# Variants of a minibinder against signal peptidase I

The target was signal peptidase I from Chloroflexota.

Target sequence: MNFIINVLIELLSVQFVKVRGRSMEPSISEGVWVVMFRAGFRRRAPGRFDVVRLEDPRSEGHWIMKRVVGLPGEEVALRAGELFVDGDLVGEPHAYCPDPVSDESEWWPRDDEYVVLGDNRGGSTDSRKFGPVKRESFRGRVRE

Starting binder sequence: SWKEKLKEVRELMRKALKLARENDEAYPALAAFYFFLKRAENPRKVLDETVKRLEELMSEEERGNLEKIKELMEEMVEIMLRN

Structure prediction before any mutation:
């Protein structure tokens, strides 16, 4: 019973969003329409590599789209364009990073925080600039 | 091995970070201790500097947690200095 109800709530939470900016290219192109589930995390917490729409930490009332790469409580590092979690290399099939040498960052998100990056690593302002983001800033899960 | 030392230190860091999770200034300062410790030629210096910083950032009400955090940080330094 609860499973069926929760699936229906998620489906009814659909919102169509026009992608602004190029930070998720080439995975999600600027100007296309995507499906977002406002209740997309009702049945499970945000997972690694989920695409989320979240409030821009640097500009209230503005929304951005990024990919989750670090989960709560993890030691996360980006070294020479490669993602490491708790010291282990983690493959990133979506990342587009033509010049990885300059890409050095380190984070330890809290219990309610995530690390988010744009797929277009050279054209994204993300956790490399503004640090981990709060779960509560997530508007919904974007369907790829 | 270095990798095994860091694994042990990460486990202690998780315990320490839970004690500071409600302090927006102390949490990142404590997380930075891990990353400085990884690079340190002198782990004791990193410990002393971090303890000083945490004492500035944590309130009197948090002193019990600070003392526990300091104990965990000492263990991390001992692991890093182990032969």

Nothing was measured in the laboratory; all structures and effects on binding are computed predictions.

## 1. Asp24Trp

Asp24Trp had a large negative predicted effect relative to the starting design. Asp24, in a binder loop, had held target Arg110 through a salt bridge and a backbone hydrogen bond. With tryptophan, which is bulky and cannot supply the negative charge, no reliable complex was obtained.

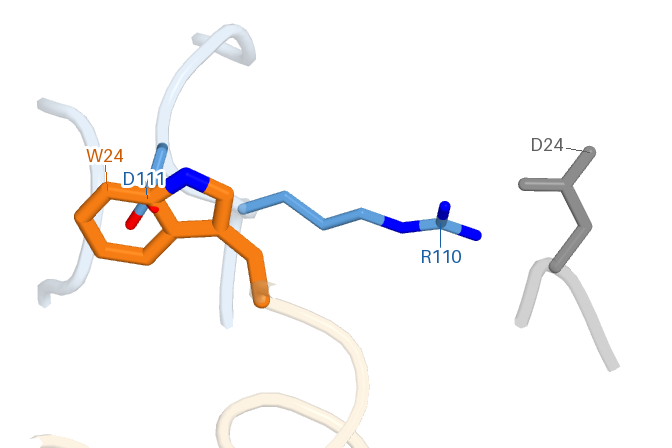
Asp24Trp overlaid on the earlier pose, with the old side chain in gray, the new one in orange and target Arg110 and Asp111 in blue. Only one of the repeated predictions is pictured each time, with dashes for its possible hydrogen bonds; the text follows the consensus of the predictions, so the two can differ.

## 2. Arg14Tyr

With Arg14Tyr, the modelled interaction became much weaker. Arg14, on the binder's first helix, had formed a salt bridge with target Asp86 while resting against target Trp108. The binding mode became uncertain, probably because a neutral ring could not replace that charge pairing.

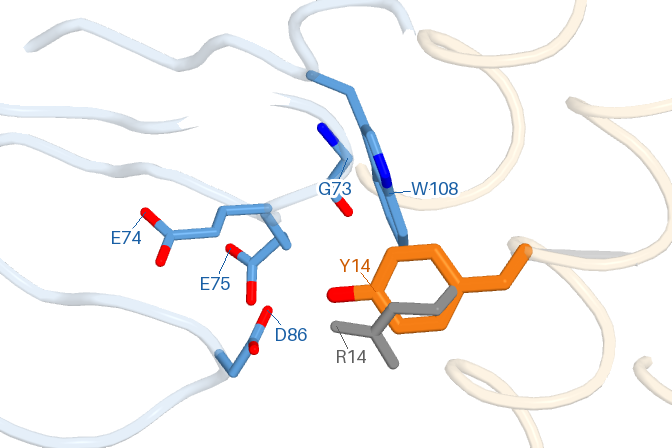
Arg14Tyr overlaid on the earlier pose, near target Glu75, Asp86 and Trp108.

## 3. Asp24His

The predicted effect of Asp24His was strongly negative, and the design could not be placed reliably on the target. Histidine is smaller and more polar than tryptophan, so their shared result suggests that this loop position needed its carboxylate opposite target Arg110.

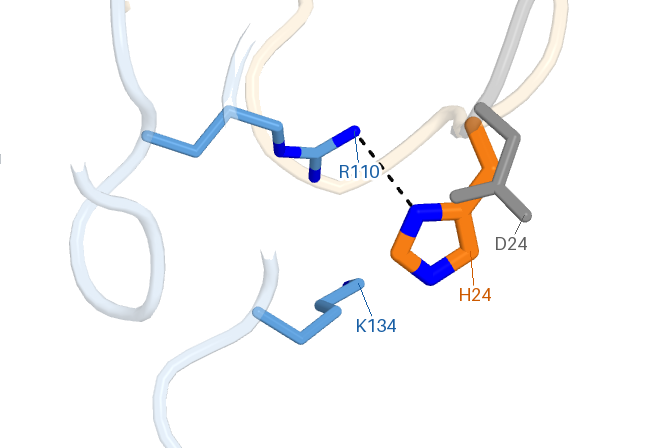
Asp24His with target Arg110 and Lys134.

## 4. Arg39Ser

Arg39Ser left the modelled interaction about the same and was not retained. Arg39, on the binder's second helix, had formed a salt bridge with target Glu106, whereas serine found no lasting partner. A new bridge between binder Arg21 and target Asp111 may have offset the loss.

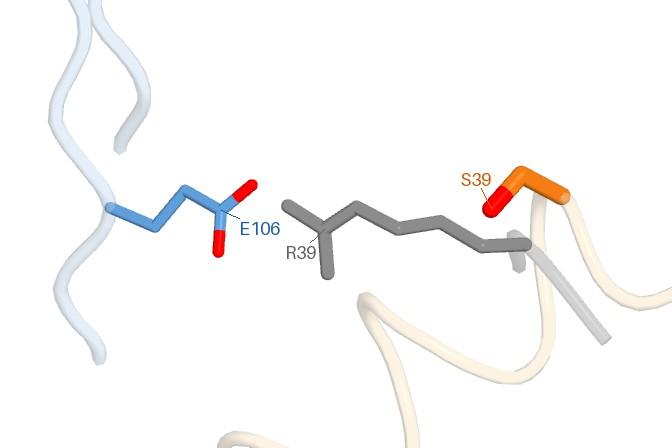
Arg39Ser with target Glu106.

## 5. Tyr27Trp

Tyr27Trp greatly weakened the modelled interaction. From the second helix, binder Tyr27 had hydrogen-bonded to the target backbone at Trp108 and Pro109 and lain against Arg110. Tryptophan is also aromatic, but its larger ring and missing hydroxyl may explain why no dependable pose emerged.

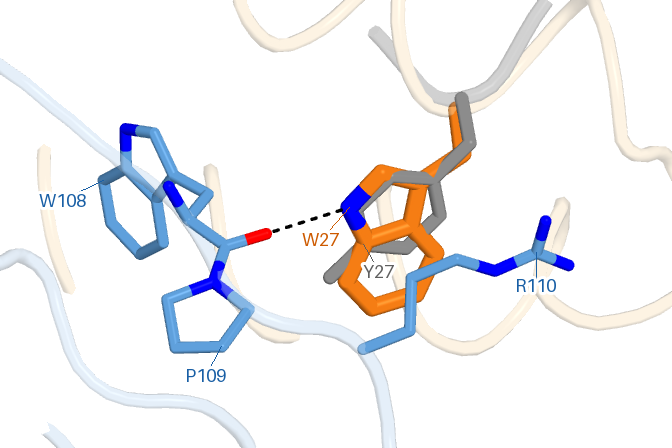
Tyr27Trp with target Trp108, Pro109 and Arg110.

## 6. Trp2Met

Trp2Met had a positive predicted effect, and this design replaced the start as the current lead. Neither side chain, near the beginning of the first helix, touched the target consistently, so the contacts do not explain the gain.

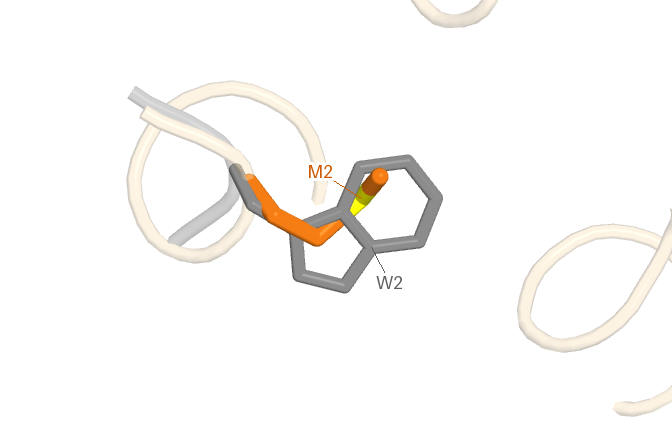
Trp2Met, with no target residue near enough to be drawn.

## 7. Leu17Ala

After Leu17Ala, the modelled interaction was far weaker than in the current lead. Leu17, on the binder's first helix, had packed against target Trp108. Shortening it probably removed hydrophobic cover from the indole ring, and the binder's placement became unreliable.

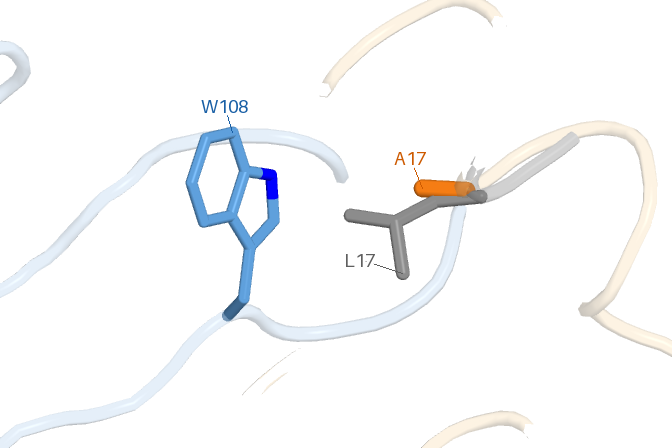
Leu17Ala overlaid on the earlier pose, beside target Trp108.

## 8. Arg10Phe

Arg10Phe produced a strongly negative predicted effect. On the first helix, binder Arg10 had lain against target Glu75, Asp86 and Trp108, with a salt bridge to Glu75 and a hydrogen bond to the Asp86 backbone. Phenylalanine can make neither polar interaction, a likely reason that no well-defined complex resulted.

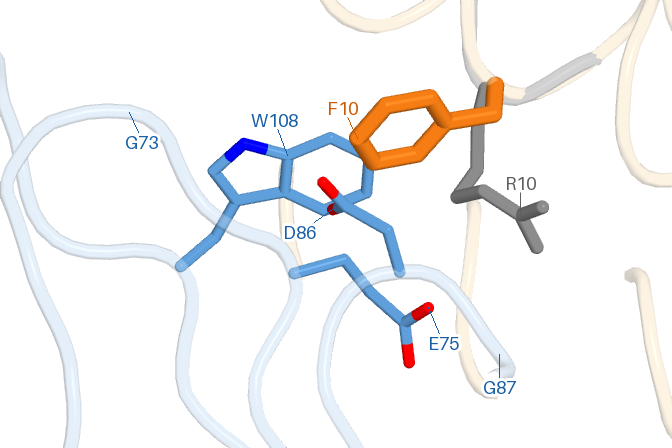
Arg10Phe overlaid on the earlier pose, near target Glu75, Asp86 and Trp108.

## 9. Tyr34Lys

With Tyr34Lys, the modelled interaction weakened sharply and the pose became uncertain. Binder Tyr34, on the second helix, had rested against target Glu75 and Trp108. Although lysine could in principle pair with the glutamate, partly burying its charge may have cost more than such a pairing returned.

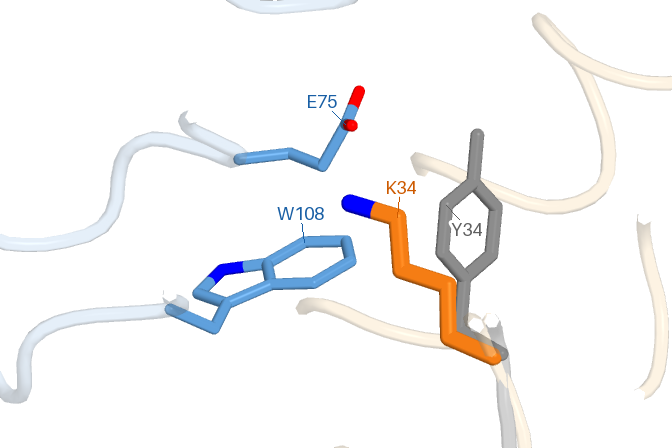
Tyr34Lys overlaid on the earlier pose, near target Glu75 and Trp108.

## 10. Phe35Arg

The predicted effect of Phe35Arg was roughly neutral, and the current lead stood. Phe35, on the binder's second helix, had packed against target Glu75, Glu106, Trp107 and Trp108; arginine only grazed Glu106.

Elsewhere, binder Arg10 and Arg39 lost their salt bridges and Asp24 its backbone hydrogen bond. In possible compensation, binder Arg14 gained a hydrogen bond to the backbone of target Gly73, the binder backbone at Arg21 bonded to target Arg110, and binder Tyr27 settled against target Trp108.

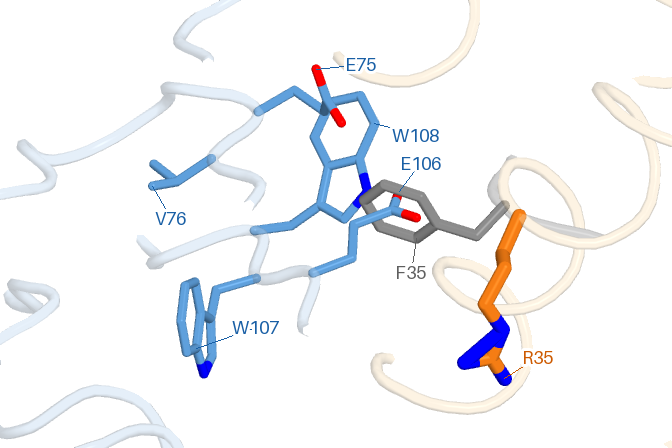
Phe35Arg with target Glu75, Glu106, Trp107 and Trp108.

## 11. Phe35Met

Phe35Met made the modelled interaction weaker. Like arginine, methionine gave up the ring's broad packing and merely brushed target Glu106. Binder Arg10 again lost its bridge to target Glu75, the backbone hydrogen bond to target Arg110 shifted from binder Asp24 to Arg21, and binder Tyr27 and Ala31 met target Trp108. Ring loss alone cannot explain the result, since arginine was tolerated; its charge may have better suited the acidic surroundings.

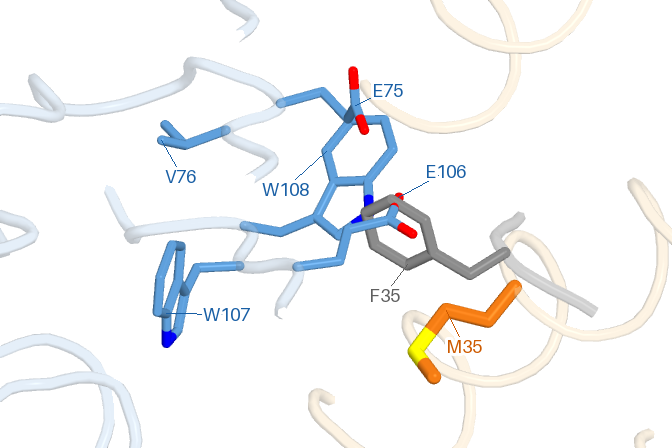
Phe35Met with target Glu75, Glu106, Trp107 and Trp108.

## 12. Ala31Leu

For Ala31Leu, the predicted effect was large and negative. Ala31, on the binder's second helix, had made only glancing contact with target Trp108. No trustworthy pose was found with leucine, suggesting too little room for a branched side chain beside the indole.

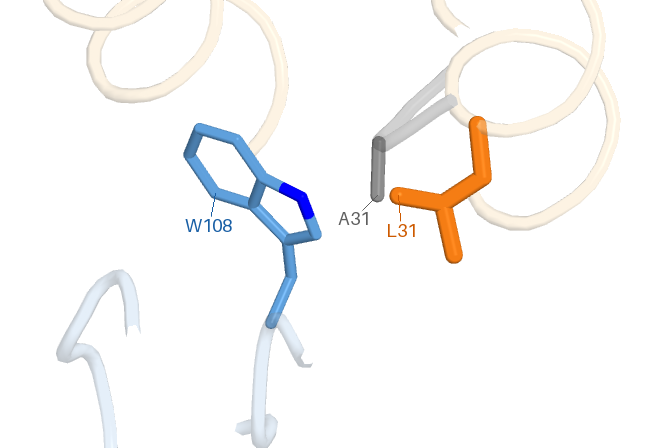
Ala31Leu with target Trp108.

## 13. Arg21Glu

Arg21Glu strengthened the modelled interaction and joined Trp2Met in the current lead. In the preceding lead, binder loop residue Arg21 had formed a salt bridge with target Asp111. Glutamate placed a like charge near Asp111, but its backbone hydrogen-bonded to target Arg110, and binder Lys18 took over the Asp111 bridge.

Binder Arg14 also bonded to the backbone of target Gly73, and binder Tyr27 packed against target Trp108. These gains apparently outweighed the loss of binder Asp24's backbone hydrogen bond and of the Arg10 bridge and Phe35 packing with target Glu75. The benefit may therefore have been indirect.

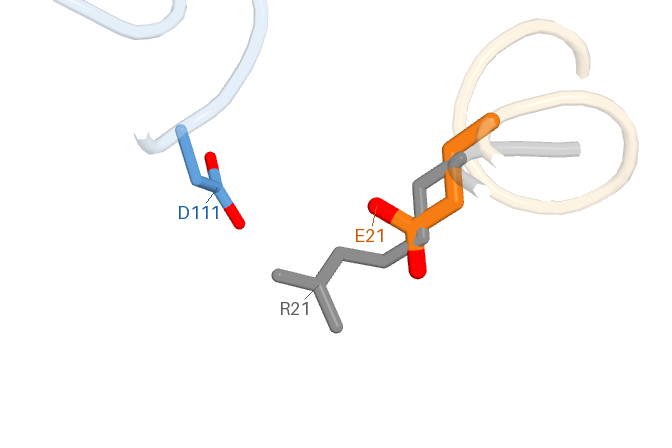
Arg21Glu with target Asp111.

## 14. Tyr34Ser

The predicted effect of Tyr34Ser was positive, and the edit was carried into the current lead. Tyrosine had by then packed against target Glu75, Glu106 and Trp108. Serine kept the Trp108 contact and hydrogen-bonded to Glu106. Binder Arg10 and Lys38 gained salt bridges with target Glu75, and binder Phe35 reached target Glu104. Removing the ring may have opened access to the acidic surface.

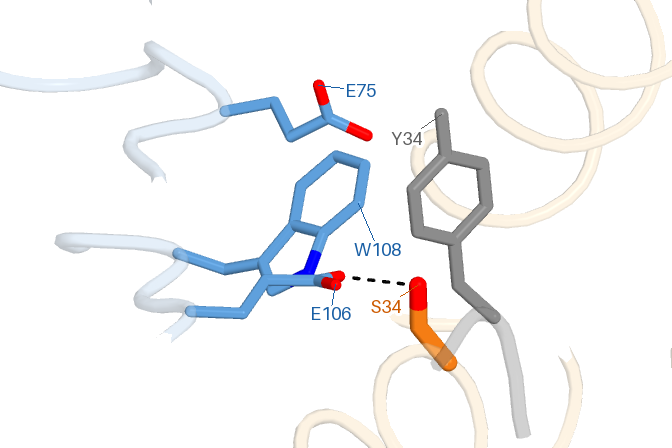
Tyr34Ser with target Glu75, Glu106 and Trp108.

## 15. Arg14Lys

Arg14Lys left the modelled interaction essentially unchanged and was not adopted. Lysine preserved the salt bridge with target Asp86 and the packing against Trp108, but lost the hydrogen bond to the Gly73 backbone. Alongside the tyrosine result, this suggests that a long, positively charged side chain was the main requirement.

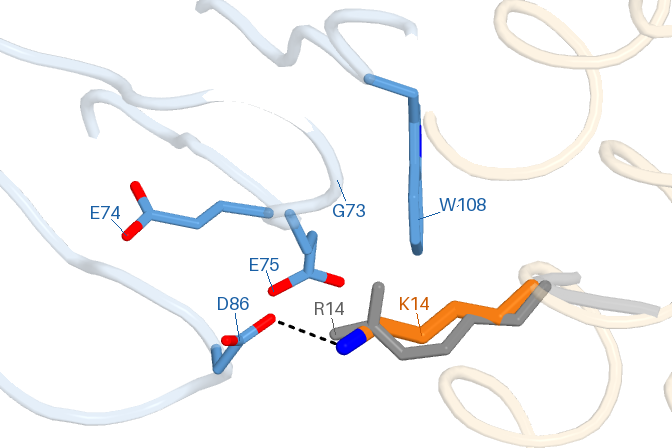
Arg14Lys with target Gly73, Asp86 and Trp108.

## 16. Leu17Gly

Leu17Gly had a large negative predicted effect, with no reliable placement of the binder. Glycine removed the side chain that had covered target Trp108 and may also have loosened the first helix. Because helix-friendly alanine fared similarly, lost packing is the simpler shared explanation.

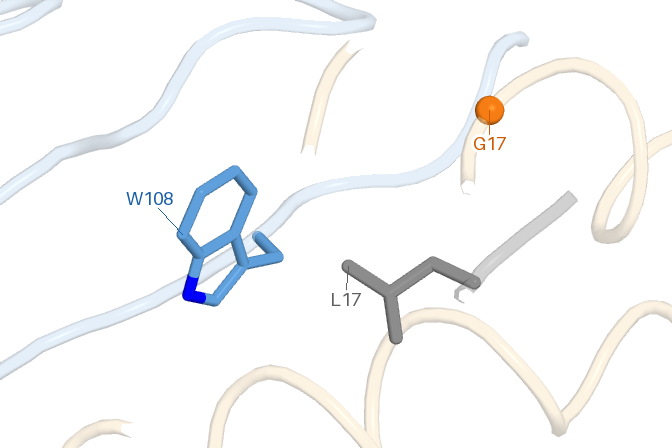
Leu17Gly overlaid on the earlier pose, beside target Trp108.

## 17. Ser34Arg

Under Ser34Arg, the modelled interaction grew far weaker. Serine had hydrogen-bonded to target Glu106 and touched Trp108, whereas arginine left the complex poorly defined. Together with the lysine result, this suggests that the site accommodated long cationic side chains poorly, despite the nearby acids.

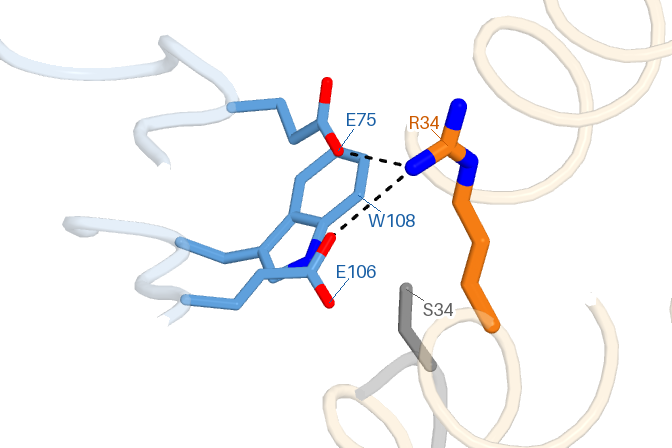
Ser34Arg with target Glu75, Glu106 and Trp108.

## 18. Ala31Arg

Ala31Arg had a negative predicted effect. Alanine packed against target Trp108 in the current lead, and arginine did too, so the contacts alone do not explain the decline. Crowding is plausible, with flexible arginine perhaps adapting more readily than leucine had in an earlier lead.

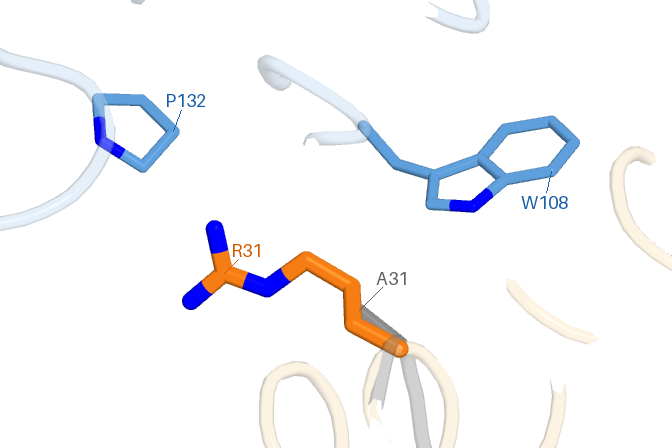
Ala31Arg with target Trp108 and Pro132.

## Final design and target preferences

The best design overall carried Trp2Met/Arg21Glu/Tyr34Ser. Its interface was predicted with confidence, and its modelled interaction was far stronger than that of the start.

Final binder sequence: SMKEKLKEVRELMRKALKLAEENDEAYPALAAFSFFLKRAENPRKVLDETVKRLEELMSEEERGNLEKIKELMEEMVEIMLRN

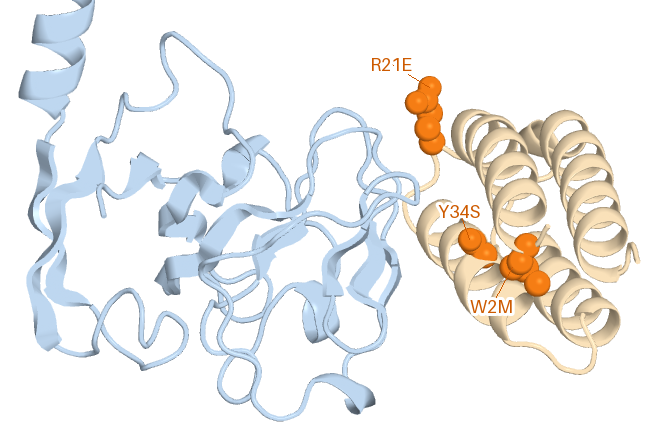
The whole final complex, with the target in pale blue, the binder in pale orange and the side chains changed by Trp2Met/Arg21Glu/Tyr34Ser as orange spheres.

The predictions favor a binder that surrounds target Trp108 and pairs with the charges around it. On the binder's first helix, this means hydrophobic packing from Leu17 and the untested Met13, arginine at position 10 for target Glu75, and arginine or lysine at 14 for target Asp86. In the loop, they favor aspartate at 24 opposite target Arg110, and glutamate over arginine at 21, with binder Lys18 available to pair with target Asp111.

On the binder's second helix, they favor tyrosine at 27 to hydrogen-bond to the target backbone, a small alanine at 31 and a small, polar serine at 34. Position 35 accepted phenylalanine or arginine better than methionine, and arginine at 39 was dispensable where tested. Methionine was preferred at position 2 for reasons the contacts do not show. The predictions argue against shortening Leu17, enlarging Ala31, exchanging Tyr27 for tryptophan, placing lysine or arginine at 34, or replacing the charged residues at 10, 14 and 24 with aromatic rings.